# Editing a minibinder against CutA, one residue at a time

The target is the bacterial divalent-cation tolerance protein CutA.

Target sequence: MRVPEEFTFVLVTAPDMALARRLAKTALEGKLAACANIIPAVESHYWWEGKLESSSEVLLIFKTRQELLPKLERTVRGVHPYDTPEFVGIPLTAGSRKYLTWLAESTAID

Starting binder: GVRARSVEEAVRRVRELLARGQPEEARELLEEYDRQFPDADHEEIVLLNQAAAEIWRALNPGRRR

Computed backbone of the complex, before any changes:
Amino acid sequence: MRVPEEFTFVLVTAPDMALARRLAKTALEGKLAACANIIPAVESHYWWEGKLESSSEVLLIFKTRQELLPKLERTVRGVHPYDTPEFVGIPLTAGSRKYLTWLAESTAID
Amino acid sequence: GVRARSVEEAVRRVRELLARGQPEEARELLEEYDRQFPDADHEEIVLLNQAAAEIWRALNPGRRR
């Protein structure tokens, strides 16, 4: 049980599957994440310009190292169509040693 | 299909269609270029995906978060 501060999930919402796949490809090809899970349907409810709105969206979960978050965020923001896309980190509190070793080895050094 | 010699040329042609108010045609053209550049590197993938985001915004005006 170690290194929970080193690893994190990152939640990102996308407007559709096509853009979610593009976001995932960008992050994985750059080794900014080891894995991307795509949940193809979420229903988002939120306040926007004084109105309660809703939309169908797609949720991405990236699995990566904490030190890569600034670069991952810049990359996601650079290709995301929203002005202020959701990008929130959830640090891992624990994980199996083999899994976390694989995660570290599958992401960029430095 | 229109071929392009580079990802930079492909994105330029897509952006020209966007400037002319033809976002649906721009989307179709970008899909074609995705097939032409299967070995695109990270920087080239970013360029293609920036164009995709531009197309999405053109097709969904007023939908910003």

All structures and binding changes described here are computed predictions, not laboratory measurements.

## Step 1: D34->T

Problem: What happens when D34->T removes a negative charge from the binder's second helix?

Solution: Computed binding stays about level, and the starting design remains the running best. D34 forms a salt bridge with target R22, and threonine replaces it with a hydrogen bond. A neutral polar partner appears sufficient for this arginine.

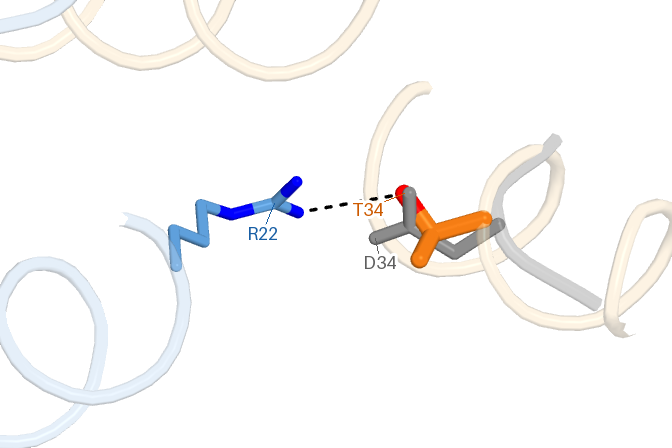
D34->T beside target R22, with the old side chain in gray, the new one in orange and the target in blue. Each close-up shows one of several predicted models, with close polar atoms joined by dashes; the text follows the consensus of the predictions, so the two can differ.

## Step 2: R57->F

Problem: How does an aromatic ring fare in the binder's third helix, with R57->F?

Solution: The edit is expected to reduce affinity sharply and is dropped. R57 rests against target P81 and hydrogen-bonds to its backbone. Phenylalanine's side chain cannot make that bond, a possible cause, though the variant yields no reliable bound structure to inspect.

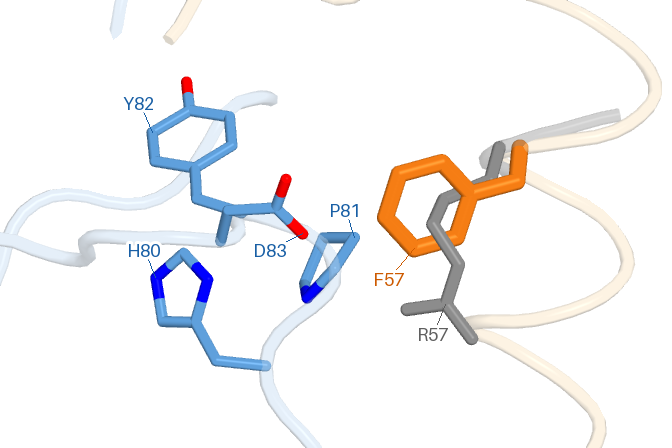
R57->F with target H80, P81, Y82 and D83.

## Step 3: R65->Q

Problem: What does R65->Q do at the tip of the binder's tail?

Solution: The predicted effect is neutral, so arginine stays. Glutamine gives up the salt bridge to target E57 and contact with Y82, but keeps Y46, touches W48 and T84, and hydrogen-bonds to the T84 backbone. These exchanges may roughly cancel.

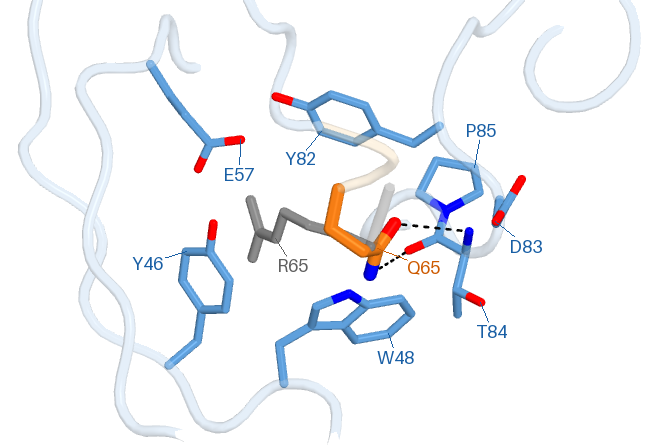
R65->Q among target Y46, W48, E57, Y82 and T84.

## Step 4: N49->E

Problem: How does N49->E, midway along the binder's third helix, affect binding?

Solution: Computed binding goes down steeply, and the edit is discarded. N49 hydrogen-bonds to target R22 and T26 and lies against V79. With glutamate, the binder cannot be placed with confidence. Burying a charge near that valine may cost more than attraction to the arginine repays.

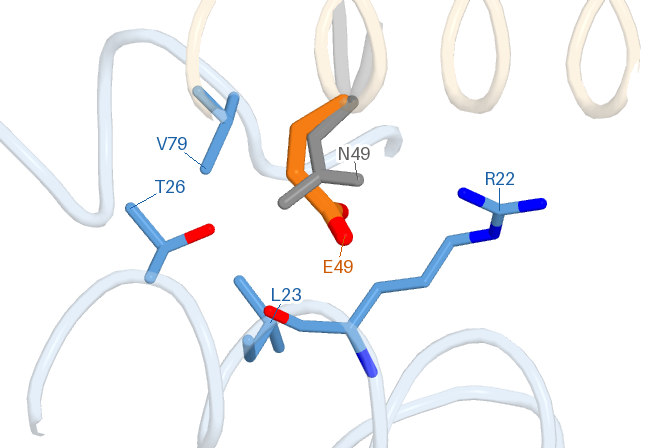
N49->E with target R22, L23, T26 and V79.

## Step 5: N49->M

Problem: What about methionine at the same position, N49->M?

Solution: This edit is expected to enhance affinity and enters the running best. Methionine loses asparagine's hydrogen bonds but still touches target R22 and V79, and also reaches L19 and L23. A flexible, nonpolar chain seems to suit this largely hydrophobic patch. Next door, binder Q50 gains a hydrogen bond to the backbone of target G78.

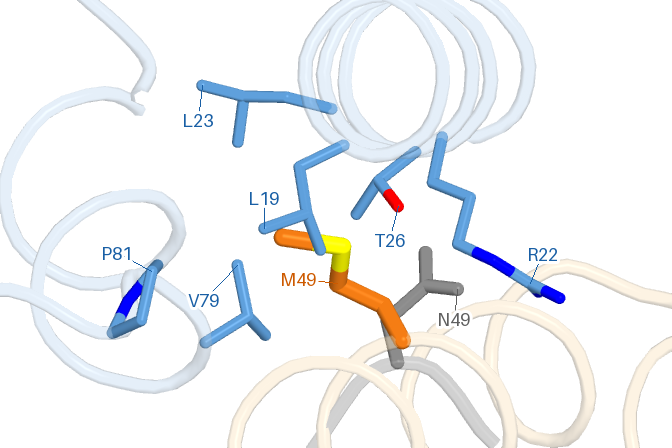
N49->M among target L19, R22, L23 and V79.

## Step 6: M49->V

Problem: How does a branched side chain compare, with M49->V?

Solution: The predicted effect is negative, so M49 stays. Valine keeps target R22 and V79 but loses L19 and L23, while binder V46 gains contact with target V79. Position 49 apparently needs reach as well as hydrophobicity.

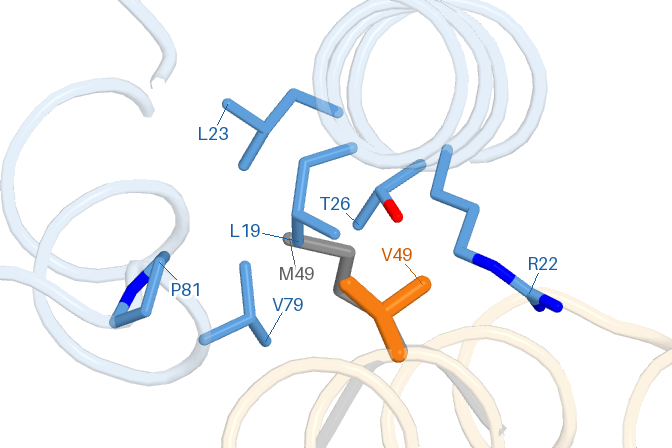
M49->V among target L19, R22, L23 and V79.

## Step 7: W56->I

Problem: What follows from W56->I, toward the end of the binder's third helix?

Solution: Computed binding falls a long way, and tryptophan is retained. Its broad rings cover target P15, L19, P81 and Y82, whereas the isoleucine variant has no dependable bound arrangement. Prolines often stack against aromatic faces, which may be what isoleucine lacks.

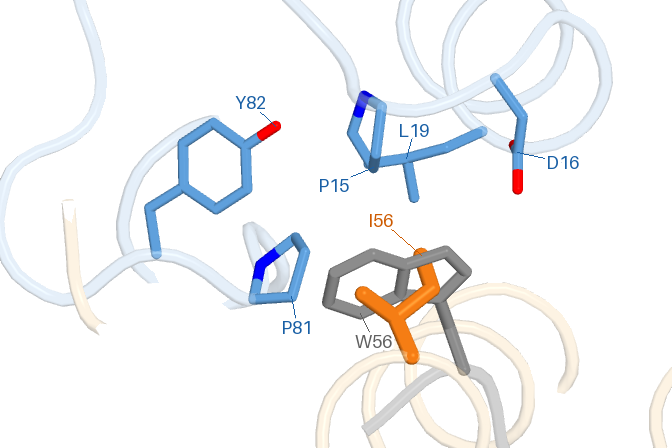
W56->I with target P15, L19, P81 and Y82.

## Step 8: H42->D

Problem: What does an acid do early in the binder's third helix, with H42->D?

Solution: The predicted effect is strongly negative, and the edit is dropped. Histidine lies against target T26 and G30 and hydrogen-bonds to their backbones. Aspartate only grazes target E29 and G30. Lost packing and repulsion from that glutamate are both plausible causes.

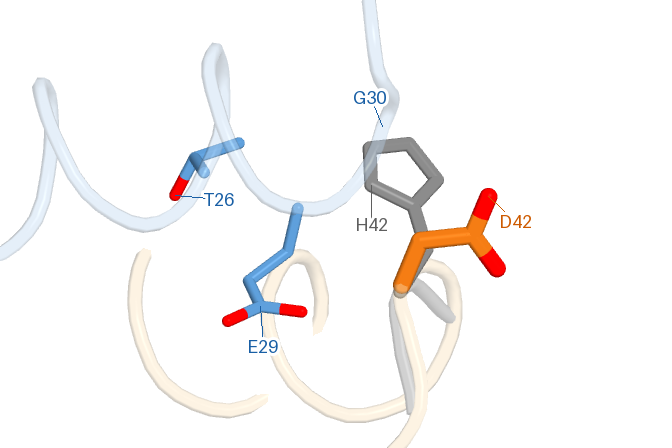
H42->D beside target T26, E29 and G30.

## Step 9: D34->K

Problem: How does the binder respond to a charge reversal in its second helix, D34->K?

Solution: The edit is expected to reduce affinity greatly, so D34 stays. Target R22 loses its salt-bridge partner, and no trustworthy complex emerges. Since threonine is tolerated here, the likelier trouble is placing a positive charge beside the arginine.

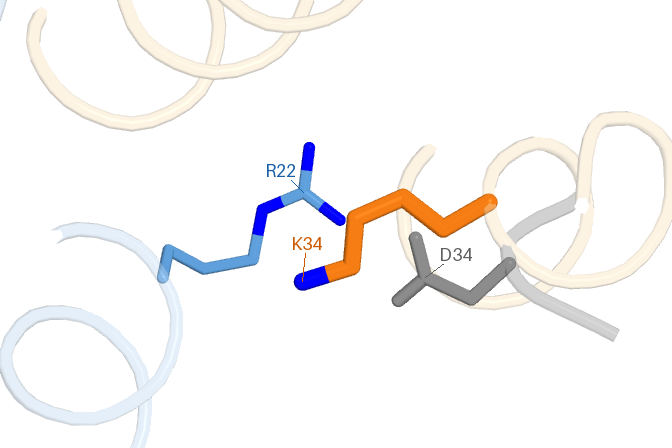
D34->K beside target R22.

## Step 10: W56->Y

Problem: What happens when W56->Y exchanges one aromatic residue for another?

Solution: Computed binding goes down, and the running best keeps W56. Tyrosine holds on to target P15, L19 and P81 but loses Y82. That loss need not be the cause: the polar hydroxyl may sit poorly on this mostly nonpolar surface.

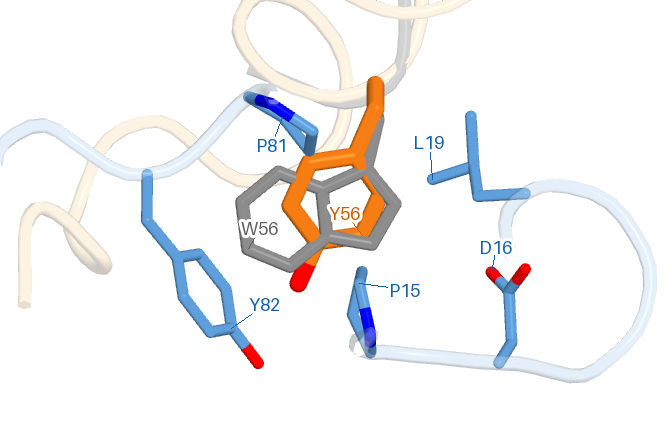
W56->Y with target P15, L19, P81 and Y82.

## Step 11: H42->F

Problem: How does a nonpolar ring fare at binder position 42, with H42->F?

Solution: Computed binding goes up, and F42 joins M49 in the running best. Phenylalanine still rests on target T26 and G30, without histidine's hydrogen bonds. Glycine leaves room on a helix surface, and covering it with a hydrophobic ring may be worth more than those bonds.

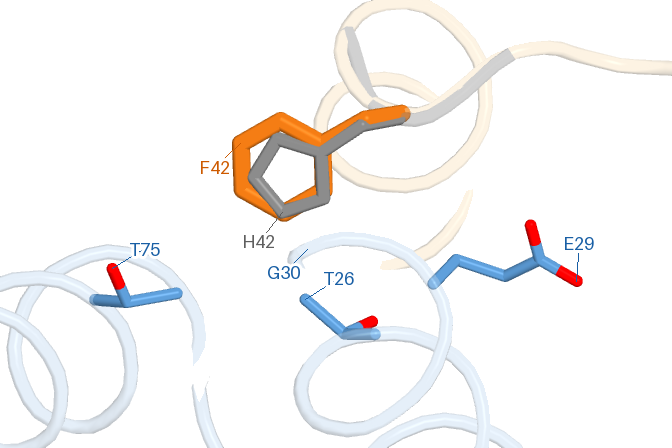
H42->F with target T26, E29, G30 and T75.

## Step 12: R65->E

Problem: What does reversing a charge in the binder's tail do, with R65->E?

Solution: It is expected to reduce affinity and is not kept. Arginine pairs with target E57, touches Y46 and W48, and makes backbone hydrogen bonds with D83 and T84. Glutamate merely brushes W48 and D83. As neutral glutamine is tolerated, repulsion from this acidic region is a reasonable explanation.

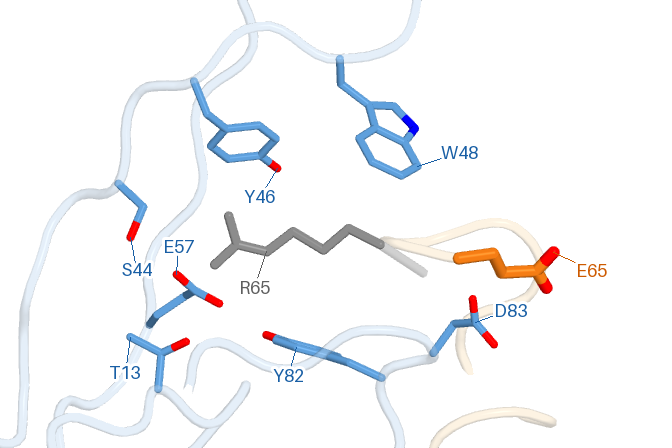
R65->E among target Y46, W48, E57 and D83.

## Step 13: I45->T

Problem: What comes of I45->T, a smaller, more polar residue in the binder's third helix?

Solution: Computed binding hardly moves, so I45 stays. Isoleucine touches target K25, T26 and E29, while threonine keeps only the first two. Binder F42 meanwhile picks up target L32 and T75, perhaps offsetting the loss.

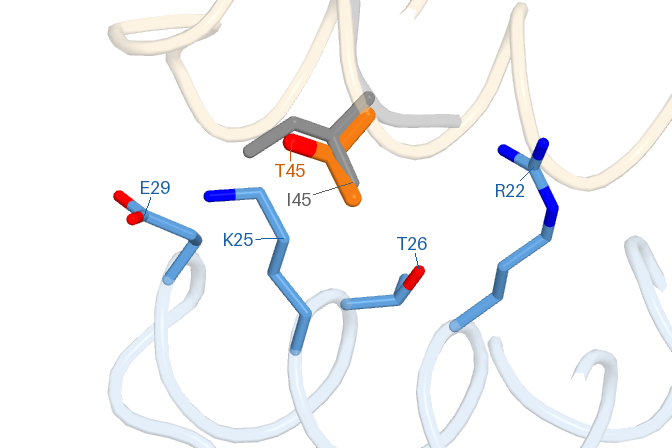
I45->T beside target K25, T26 and E29.

## Step 14: W56->V

Problem: How does valine do at binder position 56, with W56->V?

Solution: The predicted effect is heavily negative, and the edit is rejected. Of tryptophan's partners on the target, only P81 remains. Binder Q50 also loses its hydrogen bond to target G78, and the tail's contacts rearrange. Like isoleucine, valine seems unable to replace a flat ring.

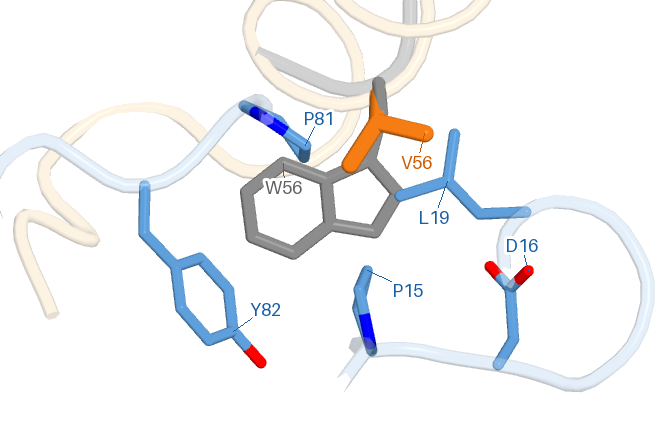
W56->V with target P15, L19, P81 and Y82.

## Step 15: V46->M

Problem: What happens when V46->M lengthens a side chain in the binder's third helix?

Solution: Computed binding goes down, so V46 stays. Valine only skims target T26 and V79, and methionine adds an equally faint touch on T75. The extra length brings no firm packing, but the contacts do not explain the decline.

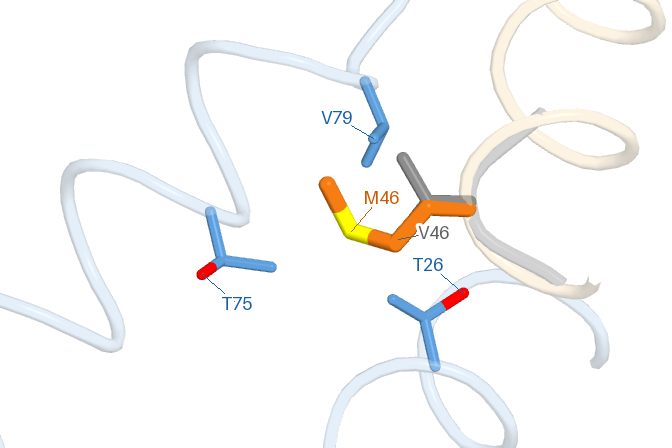
V46->M near target T26, T75 and V79.

## Step 16: I45->L

Problem: What does moving a side-chain branch do, with I45->L?

Solution: The edit is expected to enhance affinity and is carried into the running best. Leucine touches target K25, T26 and E29, just as isoleucine does. The differences lie nearby: binder F42 gains target L32 and T75, binder V46 gains target V79, and binder M49 loses target L19.

Threonine brings the same F42 contacts without a benefit, so they are not the whole explanation. Leucine's greater preference for helices may help seat this segment.

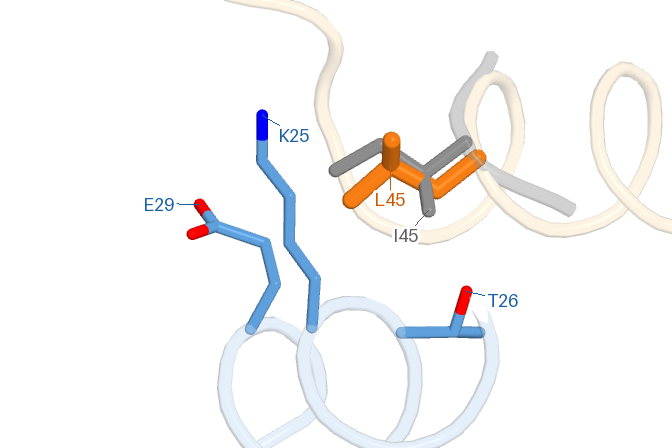
I45->L beside target K25, T26 and E29.

## Step 17: W56->F

Problem: How does phenylalanine compare with tryptophan, in W56->F?

Solution: Predicted affinity is about the same, and W56 stays. Like tyrosine, phenylalanine keeps target P15, L19 and P81 and loses Y82. That contact therefore looks dispensable, pointing to the hydroxyl as tyrosine's problem, although the running best differs between the two steps.

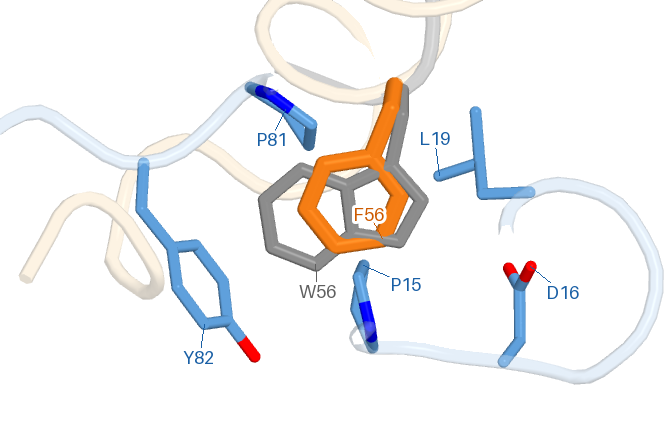
W56->F with target P15, L19, P81 and Y82.

## Step 18: R63->K

Problem: What does R63->K, a swap of basic residues in the binder's tail, change?

Solution: Computed binding is essentially unchanged, and R63 is retained. Arginine hydrogen-bonds to the backbone of target S56, while lysine finds no consistent partner. That bond probably contributes little.

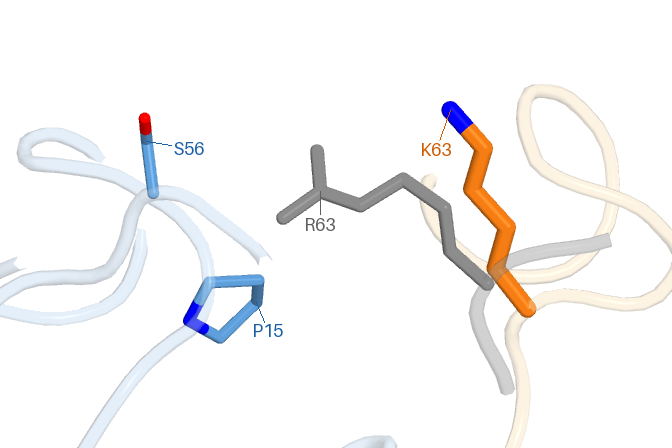
R63->K near target P15 and S56.

## What CutA wants from a binder

The overall best design combines H42->F, I45->L and N49->M, and its predicted binding is far better than the starting design's.

Final binder: GVRARSVEEAVRRVRELLARGQPEEARELLEEYDRQFPDADFEELVLLMQAAAEIWRALNPGRRR

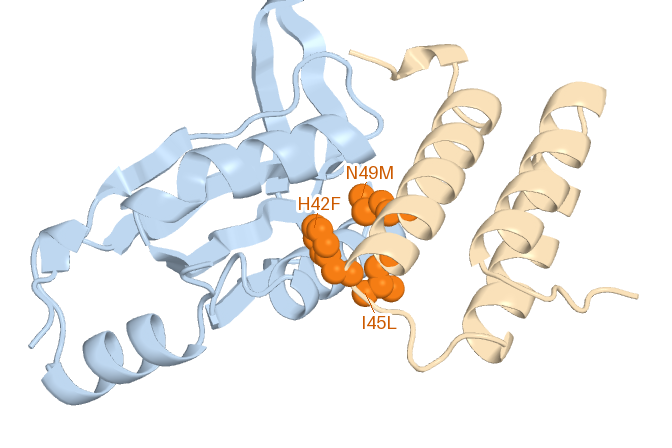
The final complex, with CutA in pale blue, the binder in pale orange and the edited side chains as orange spheres.

The predictions favor an interface carried by a largely hydrophobic face of the binder's third helix. That means a nonpolar ring at position 42 over target T26 and G30, leucine at 45 against target K25, T26 and E29, and a long nonpolar chain at 49 reaching target L23 and V79. At 56, they favor tryptophan or phenylalanine over target P15, L19 and P81. Valine is preferred to methionine at 46, and arginine, which bonds to the backbone of target P81, is strongly preferred to phenylalanine at 57.

Around this core, the predictions allow aspartate or threonine at binder position 34, arginine or lysine at 63, and arginine or glutamine at 65. They argue against a positive charge at 34, facing target R22, against acids at 42, 49 and 65, and against isoleucine, valine or, less severely, tyrosine at 56.